# A helical minibinder against a Bacteroidota four-helix bundle

The target, a four-helix bundle protein from Bacteroidota: MDDFEEIRSLLMEPAKEYGEGRTSSREFAIELKRRTKEAAIRLVNFMERTGKSPALSVVRYQLLKSGTSVAANYRAACRARSKKEWYAKMCIVVEECDETVFWLEVLMESEIRVNETEVRVLGKEYQTLLQIFAKARATAKV

The starting binder, 64 residues long: SEQARLESLLRASQRVLDYATRAANGQPVPDDPNLEPFGGLTADQRDILTMFIEMLQRRLAAMQ

Backbone model:
């Protein structure tokens, strides 16, 4: 019963924190908070190791802003007080993920010198996160 | 224990996914009141459950 209730909560009530007991949505949230933070730290470290140029300066700012915002806004979504608030926060998370993927593509397809292996690793991770968050948001669409 | 709780949740999640996948494909499903609510899961919901299962498996592997 508890396990099946937690799975239902994961799939249909992803922001269940109105003083209710632990649910499977909490395990999902714990893991994604960890994963998004890890991705943000990797992105920060990648940009710290990357050289500097006027073009890179613009892309670095946008990429770091959007990529770290994924983690920050997902944590905010996990504190949502309603399904409507959760959905709104998740829309922001999806948008920031998509923007992060876009700027990583700009790095890969431009002449800016970067570690292409690291761009591909980060790109795959943020694309995976984008798919996860878009699907999670879709389960709560009203 | 946390490990035992996660193992129980993993087993239940796998049963739900199998049930929902069979139901979506028009295949026979067990007559189980615990599973019946999941007979109508959408493709997106099944994908989320698949990703959750993978997350649980990775976490359990890291605890060994």
């Amino acid at each position: 019963m508890d396990d099946f209730e937690e799975i239902r909560s994961l799939l249909m009530e992803p922001a269940k924190e109105y003083g209710e007991g632990r649910t499977s949505s909490r395990e999902f949230a714990i893991e994604l908070k960890r994963r998004t933070k890890e991705a943000a730290i990797r992105l920060v470290n990648f940009m710290e190791r990357t050289g500097k140029s006027p073009a890179l300066s613009v892309v670095r700012y946008q990429l770091l802003k959007s990529g770290t915002s994924v983690a920050a806004n997902y944590r905010a979504a996990c504190r949502a007080r309603s399904k409507k608030e959760w959905y709104a926060k998740m829309c922001i998370v999806v948008e920031e993920c998509d923007e992060t993927v876009f700027w990583l593509e700009v790095l890969m397809e431009s002449e800016i010198r970067v570690n292409e292996t690291e761009v591909r690793v980060l790109g795959k991770e943020y694309q995976t996160l984008l798919q996860i968050f878009a699907k999670a948001r879709a389960t709560a669409k009203v | 224990s946390e490990q035992a709780r996660l193992e129980s949740l993993l087993r239940a999640s796998q049963r739900v996914l199998d049930y929902a996948t069979r139901a979506a494909n028009g295949q026979p499903v067990p007559d189980d009141p615990n599973l019946e609510p999941f007979g109508g899961l959408t493709a997106d919901q099944r994908d989320i459950l698949t990703m959750f299962i993978e997350m649980l498996q990775r976490r359990l592997a890291a605890m060994q």

The site combines a hydrophobic strip of the target (F4, I7, L10, L11, F28 and I132) with charged neighbors such as D3, E27, E31, R35 and K135. The binder lays two helices and their connecting loop across it, with helix 1 and the loop near the target's N-terminus and helix 2 running along the strip. All structures here are computed, and so is every judgment of whether a mutation strengthens, weakens or preserves binding. Each mutant is compared with the parent sequence, the best design up to that point.

## Helix 2 and the hydrophobic strip

Q45S is strongly favored by the calculation and becomes the parent sequence. At the start of binder helix 2, Q45 rests against target T139, whereas serine only grazes L11 and K135. Binder D44 and D47 lose their salt bridges to K135, but I48 reaches target I132, and M51 and E54 engage target R35, the latter through a salt bridge. The gain probably comes from this resettling of the helix more than from serine's own contacts.

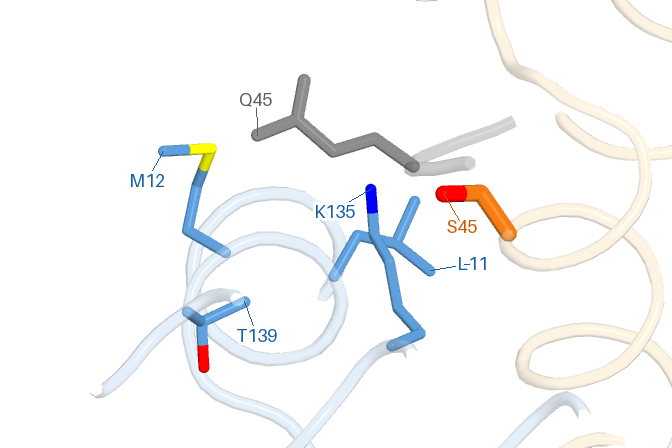
Q45S near target L11, M12, K135 and T139, with the old side chain gray, the new one orange and target residues blue. The close-ups each come from a single predicted structure, whose polar contacts are dashed; the description keeps to bonds found in a majority of the models.

The calculation strongly disfavors R5H+F52Y+R59N. Binder R5, in helix 1, and R59, in helix 2, both pair with target E27, and neither replacement keeps that salt bridge. Y52 retains the phenylalanine's contacts with target L10, S24 and F28 but brings a hydroxyl into largely nonpolar surroundings. Either the lost charges or the added polarity could be responsible.

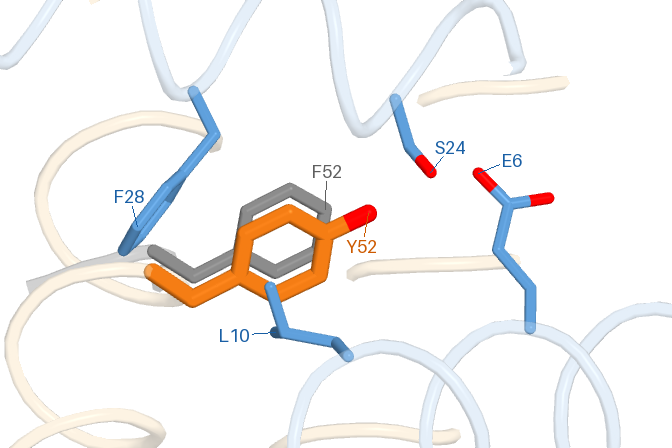
F52Y beside target E6, L10, S24 and F28.

M55R is also heavily disfavored, and the mutant cannot be placed reliably on the target. Binder M55 lies against target E27 and E31, which might seem to invite a positive charge. The methionine may instead be using the aliphatic stems of those glutamates, in a space unsuited to a guanidinium group.

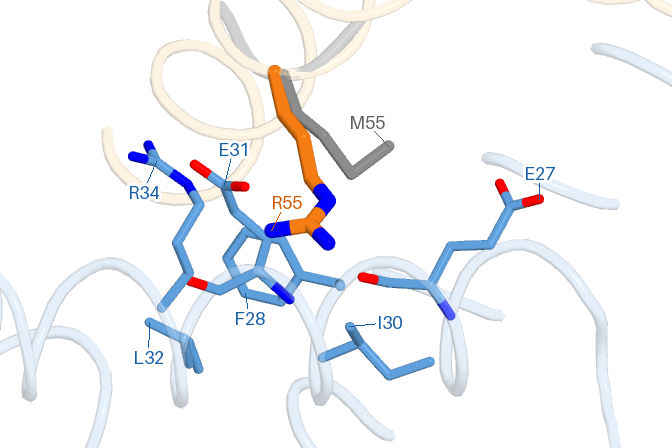
M55R laid onto the parent's pose, near target E27, F28, E31 and R34.

M51D is disfavored by a wide margin. Binder M51 nestles among target F28, L32, I132 and R35, while aspartate finds no lasting partner and the binder adopts a different pose. A short carboxylate would be costly to bury here, even with an arginine nearby.

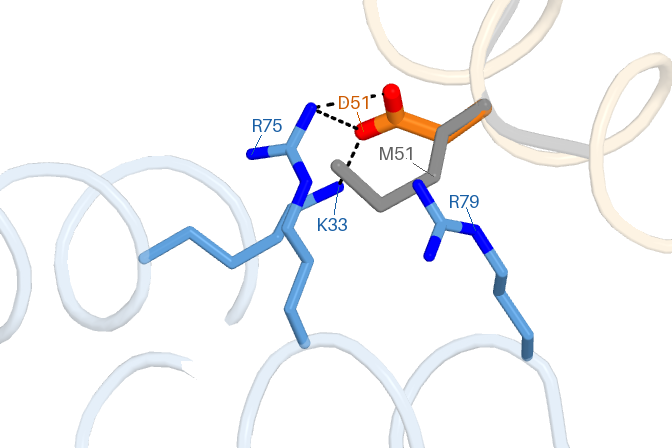
M51D with the old binder laid onto the new pose, near target K33, R75 and R79.

The calculation is essentially indifferent to Q57E, and the parent sequence stays. Neither side chain at this helix 2 position keeps contact with the target, which probably explains why the added charge is tolerated.

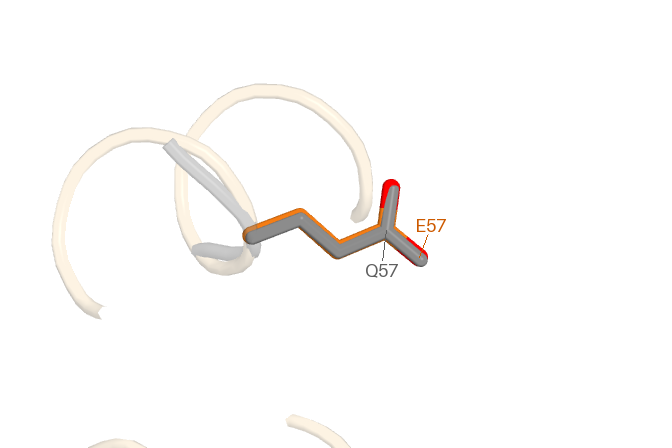
Q57E, with no target residue close enough to be drawn.

V16F+D44E+R58M is strongly disfavored and yields no dependable binding mode. In the parent, V16 of helix 1 contacts target F4 and I7, D44 leans on K135, and R58 forms a salt bridge with E31 while lying against the like-charged R34. Methionine would remove that repulsion but also the bridge, and phenylalanine may overfill the valine's space. The effects cannot be separated.

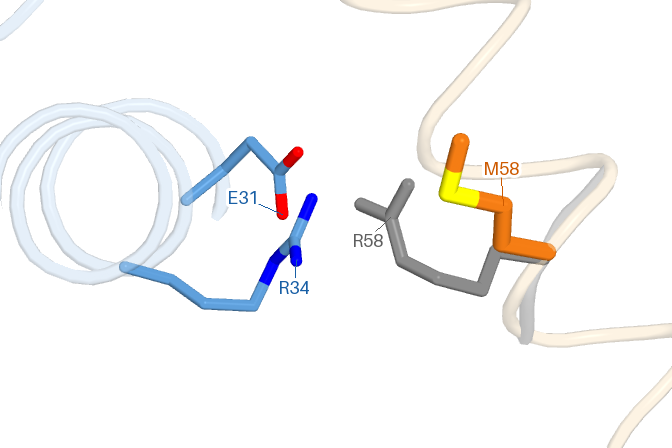
R58M laid onto the parent's pose, beside target E31 and R34.

With I48M, the calculation comes down heavily against the mutant, whose placement is uncertain. Binder I48 sits centrally, touching target L10, L11, P14, F28, I132 and K135. Methionine is also hydrophobic, so the loss suggests that the compact, branched shape of isoleucine matters.

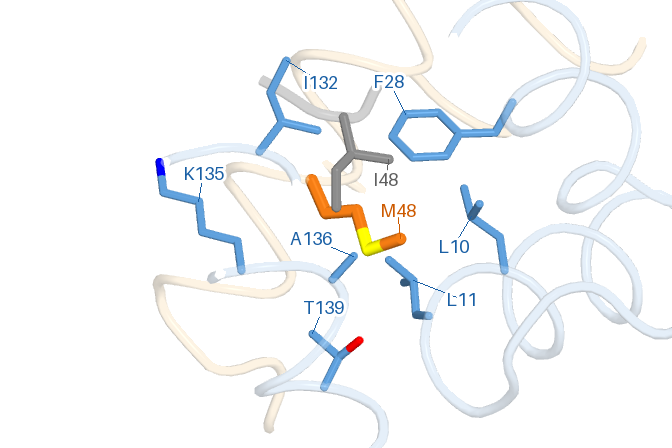
I48M among target L10, L11, F28, I132 and K135.

M51L is strongly disfavored too, with no convincing docking. Leucine preserves the nonpolar character that aspartate removed, but it is shorter than methionine and branched. Together, the two mutants suggest that the space between target F28, L32, R35 and I132 needs a slender, flexible hydrophobic chain.

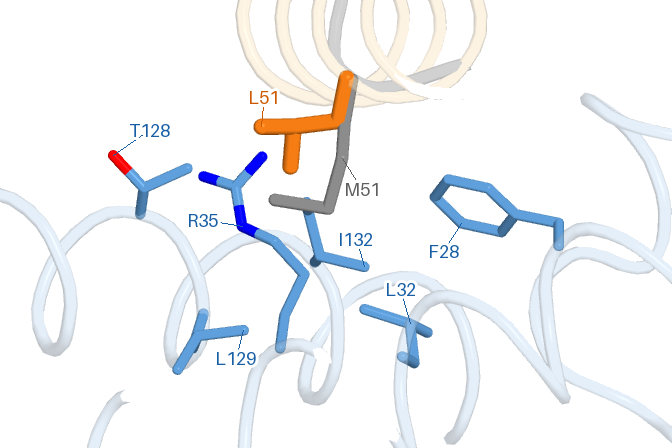
M51L laid onto the parent's pose, near target F28, L32, R35 and I132.

## The loop and the start of helix 2

T42E+F52S is sharply disfavored by the calculation, and the complex becomes ill-defined. Binder T42, in the loop, only brushes target K135, whereas F52 covers L10, S24 and F28. Losing that ring is the likelier cause, although the glutamate could contribute.

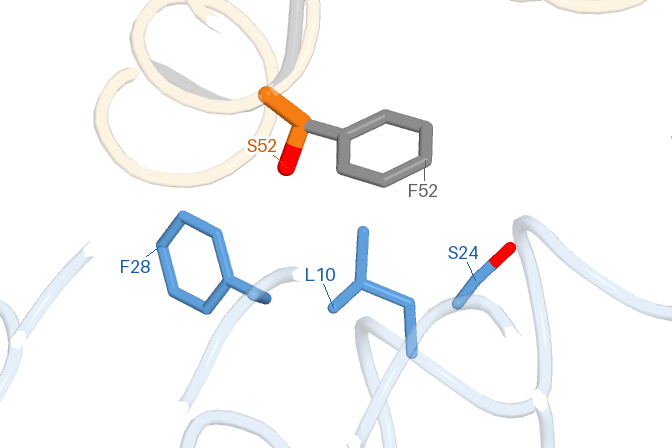
F52S laid onto the parent's pose, beside target L10, S24 and F28.

The calculation strongly disfavors S13R+F38Y and finds no trustworthy pose for it. Binder S13, in helix 1, just reaches target I7, and loop residue F38 lies against F4, I7, R8 and L11. Arginine may crowd the first position, and tyrosine's hydroxyl may be hard to accommodate at the second.

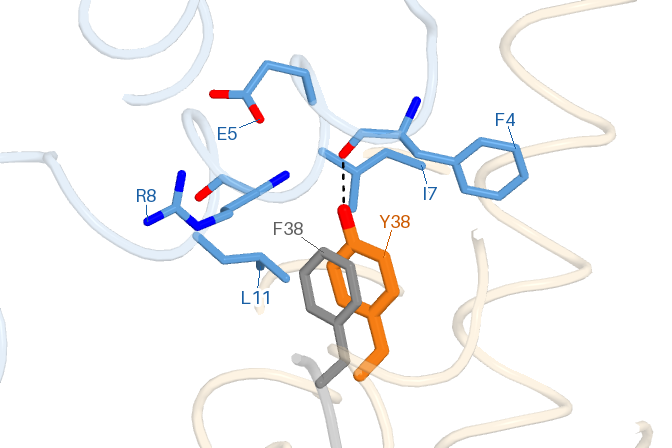
F38Y near target F4, I7, R8 and L11.

D44F+S45Q+R59K is disfavored, though less severely. Binder residue 44 trades target K135 for Q131 and I132, Q45 lightly touches L11 and M12, and K59 keeps the salt bridge to E27. Elsewhere, binder R5 swings from E27 to D3 and E6, and I48 loses I132 and K135. The new ring may be displacing I48 from part of its site.

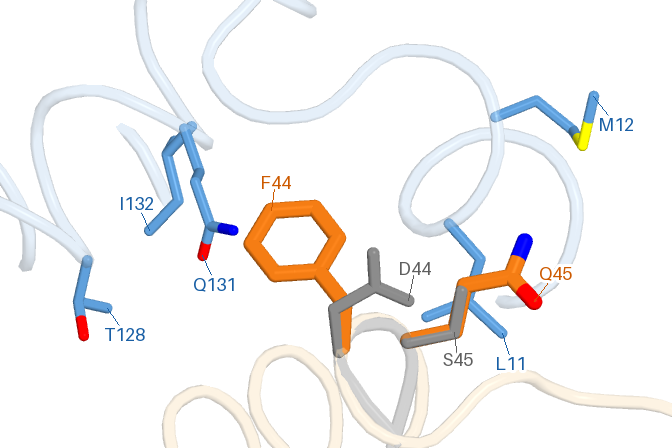
D44F+S45Q with the old binder laid onto the new pose, near target L11, M12, Q131 and I132.

L35M+D44P is favored by the calculation and is carried forward as the parent sequence. In the binder loop, M35 contacts target F4 as leucine did. P44 keeps the contact with K135, and binder D47 gains one with I132. Proline often suits the first turn of a helix and methionine may adapt better to F4, but the contacts change too little to credit either.

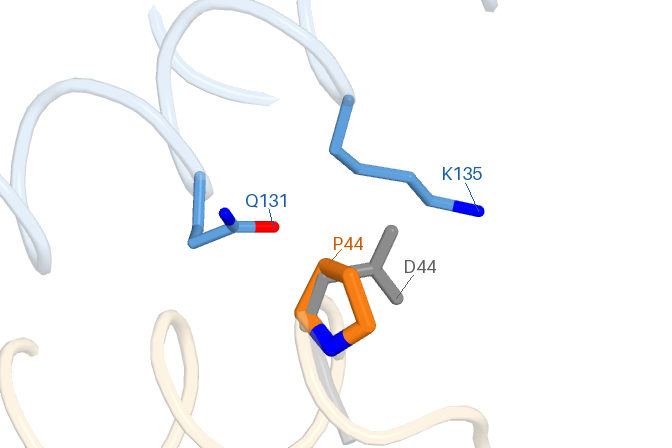
D44P beside target Q131 and K135.

The calculation favors P44L+S45Q+R59K, which takes over as the parent sequence. Binder L44 moves from target K135 to Q131, Q45 now rests on L11, and M51 picks up T128. Meanwhile D47 leaves I132, and K59 only skims E27, where arginine made a salt bridge.

S45Q and R59K also appeared in the disfavored mutant carrying F44. Leucine may fit position 44 better than phenylalanine, but residue 35 differs as well, so the comparison is not clean. The return of glutamine also suggests that serine's earlier advantage depended on its neighbors.

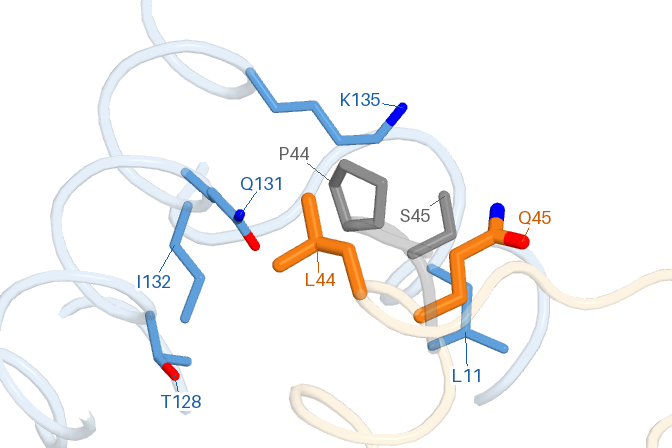
P44L+S45Q near target L11, T128, Q131, I132 and K135.

## The flanks around F4 and R35

M35F+E54D is strongly disfavored. Binder F35 still contacts target F4, but D54, in helix 2, loses the glutamate's salt bridge to target R35 and sits near the like-charged E31. Shortening the acid plausibly exchanges attraction for repulsion, though the bulkier loop residue may share the blame.

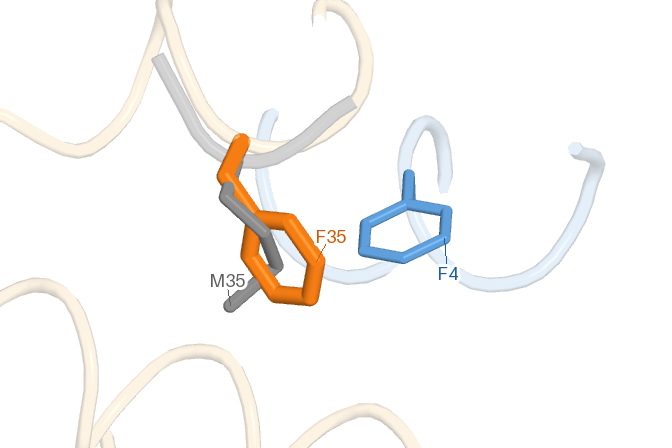
M35F beside target F4.

For L9R+L44Y the calculation is again strongly unfavorable, leaving the binder's position unresolved. In the parent, L9 of helix 1 lies against target D3 and L44 against Q131. Despite those polar partners, both leucines may be valued for their nonpolar shape. Tyrosine is the second aromatic at 44 to appear in a disfavored mutant, though neither is tested alone.

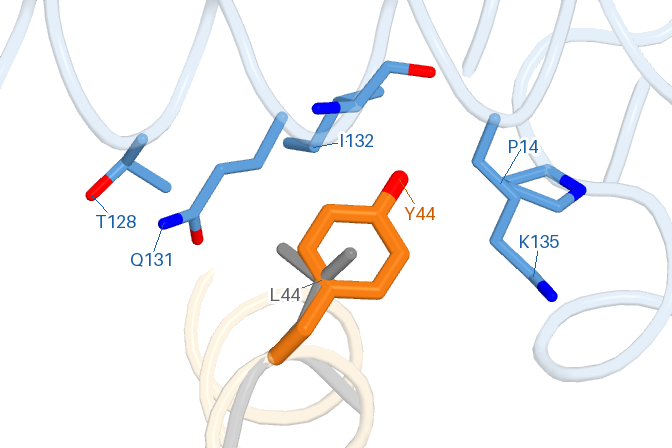
L44Y laid onto the parent's pose, near target P14, Q131, I132 and K135.

S13L is heavily disfavored by the calculation. Leucine turns the serine's glancing contact with target I7 into a full one, and binder L49 gains L11, so the contacts do not explain the result. Since the mutant carrying R13 also fared poorly, the binder may need a small residue here.

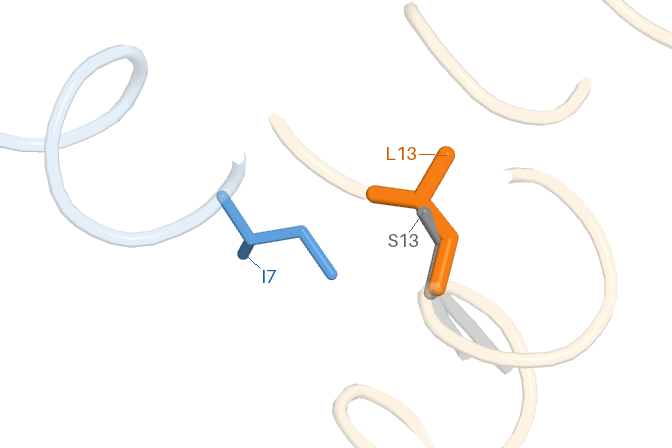
S13L beside target I7.

The calculation disfavors E54R by a large margin. Reversing the charge removes the salt bridge to target R35, and the new arginine has no stable partner. Binder D47 pairs with R35 instead, but M51 loses T128 and I132, and R5 loses E27. Glutamate at 54 seems to help hold the surrounding interface in register.

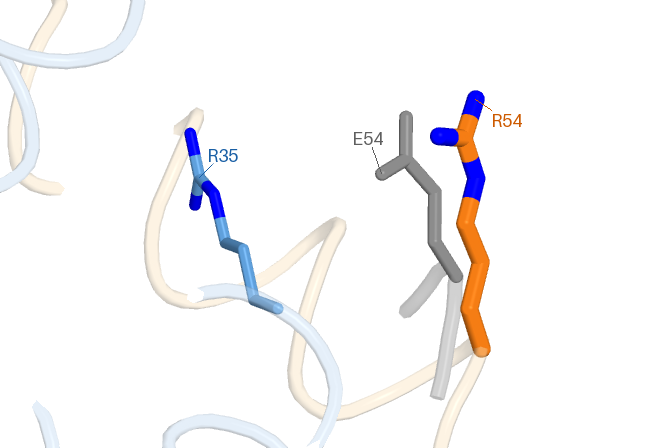
E54R beside target R35.

## What the target asks of a binder

The best design overall is the parent sequence established by P44L+S45Q+R59K: SEQARLESLLRASQRVLDYATRAANGQPVPDDPNMEPFGGLTALQRDILTMFIEMLQRKLAAMQ

It differs from the start by L35M+D44L+R59K, with glutamine restored at 45. The calculation strongly favors it over the starting binder and models its interface with confidence.

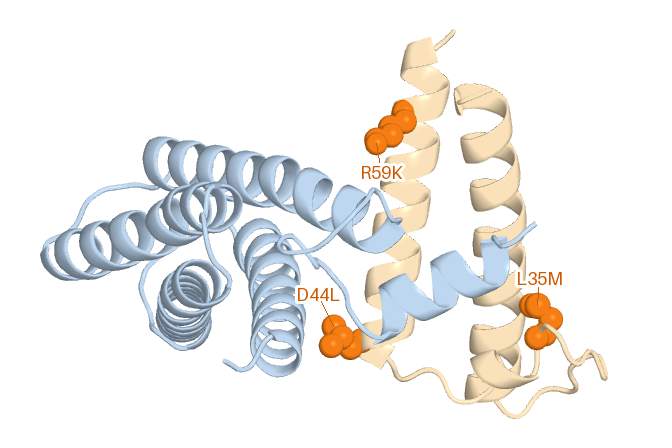
The whole final complex, target pale blue and binder pale orange, with side chains that differ from the start as orange spheres.

The predictions favor a closely fitted hydrophobic face on binder helix 2: branched I48 against target L10, L11, F28 and I132, flexible M51 between F28, R35 and I132, and M55 along E27 and E31. Even conservative swaps at 48 and 51 lower predicted binding. F52 covers target L10, S24 and F28, while V16, M35 and F38 gather around F4, although the evidence for these positions comes only from combined mutations.

Around that core, the predictions favor glutamate at binder position 54, long enough to reach target R35. The best design also keeps salt bridges from binder R5, D47 and R58 to target E27, K124 and E31, respectively. Position 13 appears to need a small residue, 44 does well with leucine in this context, and 57 tolerates an acid. The changes to avoid are charges at 51 or 55, a reversed charge at 54, extra bulk at 13 and, more tentatively, aromatics at 44 or hydroxyls on the rings at 38 and 52.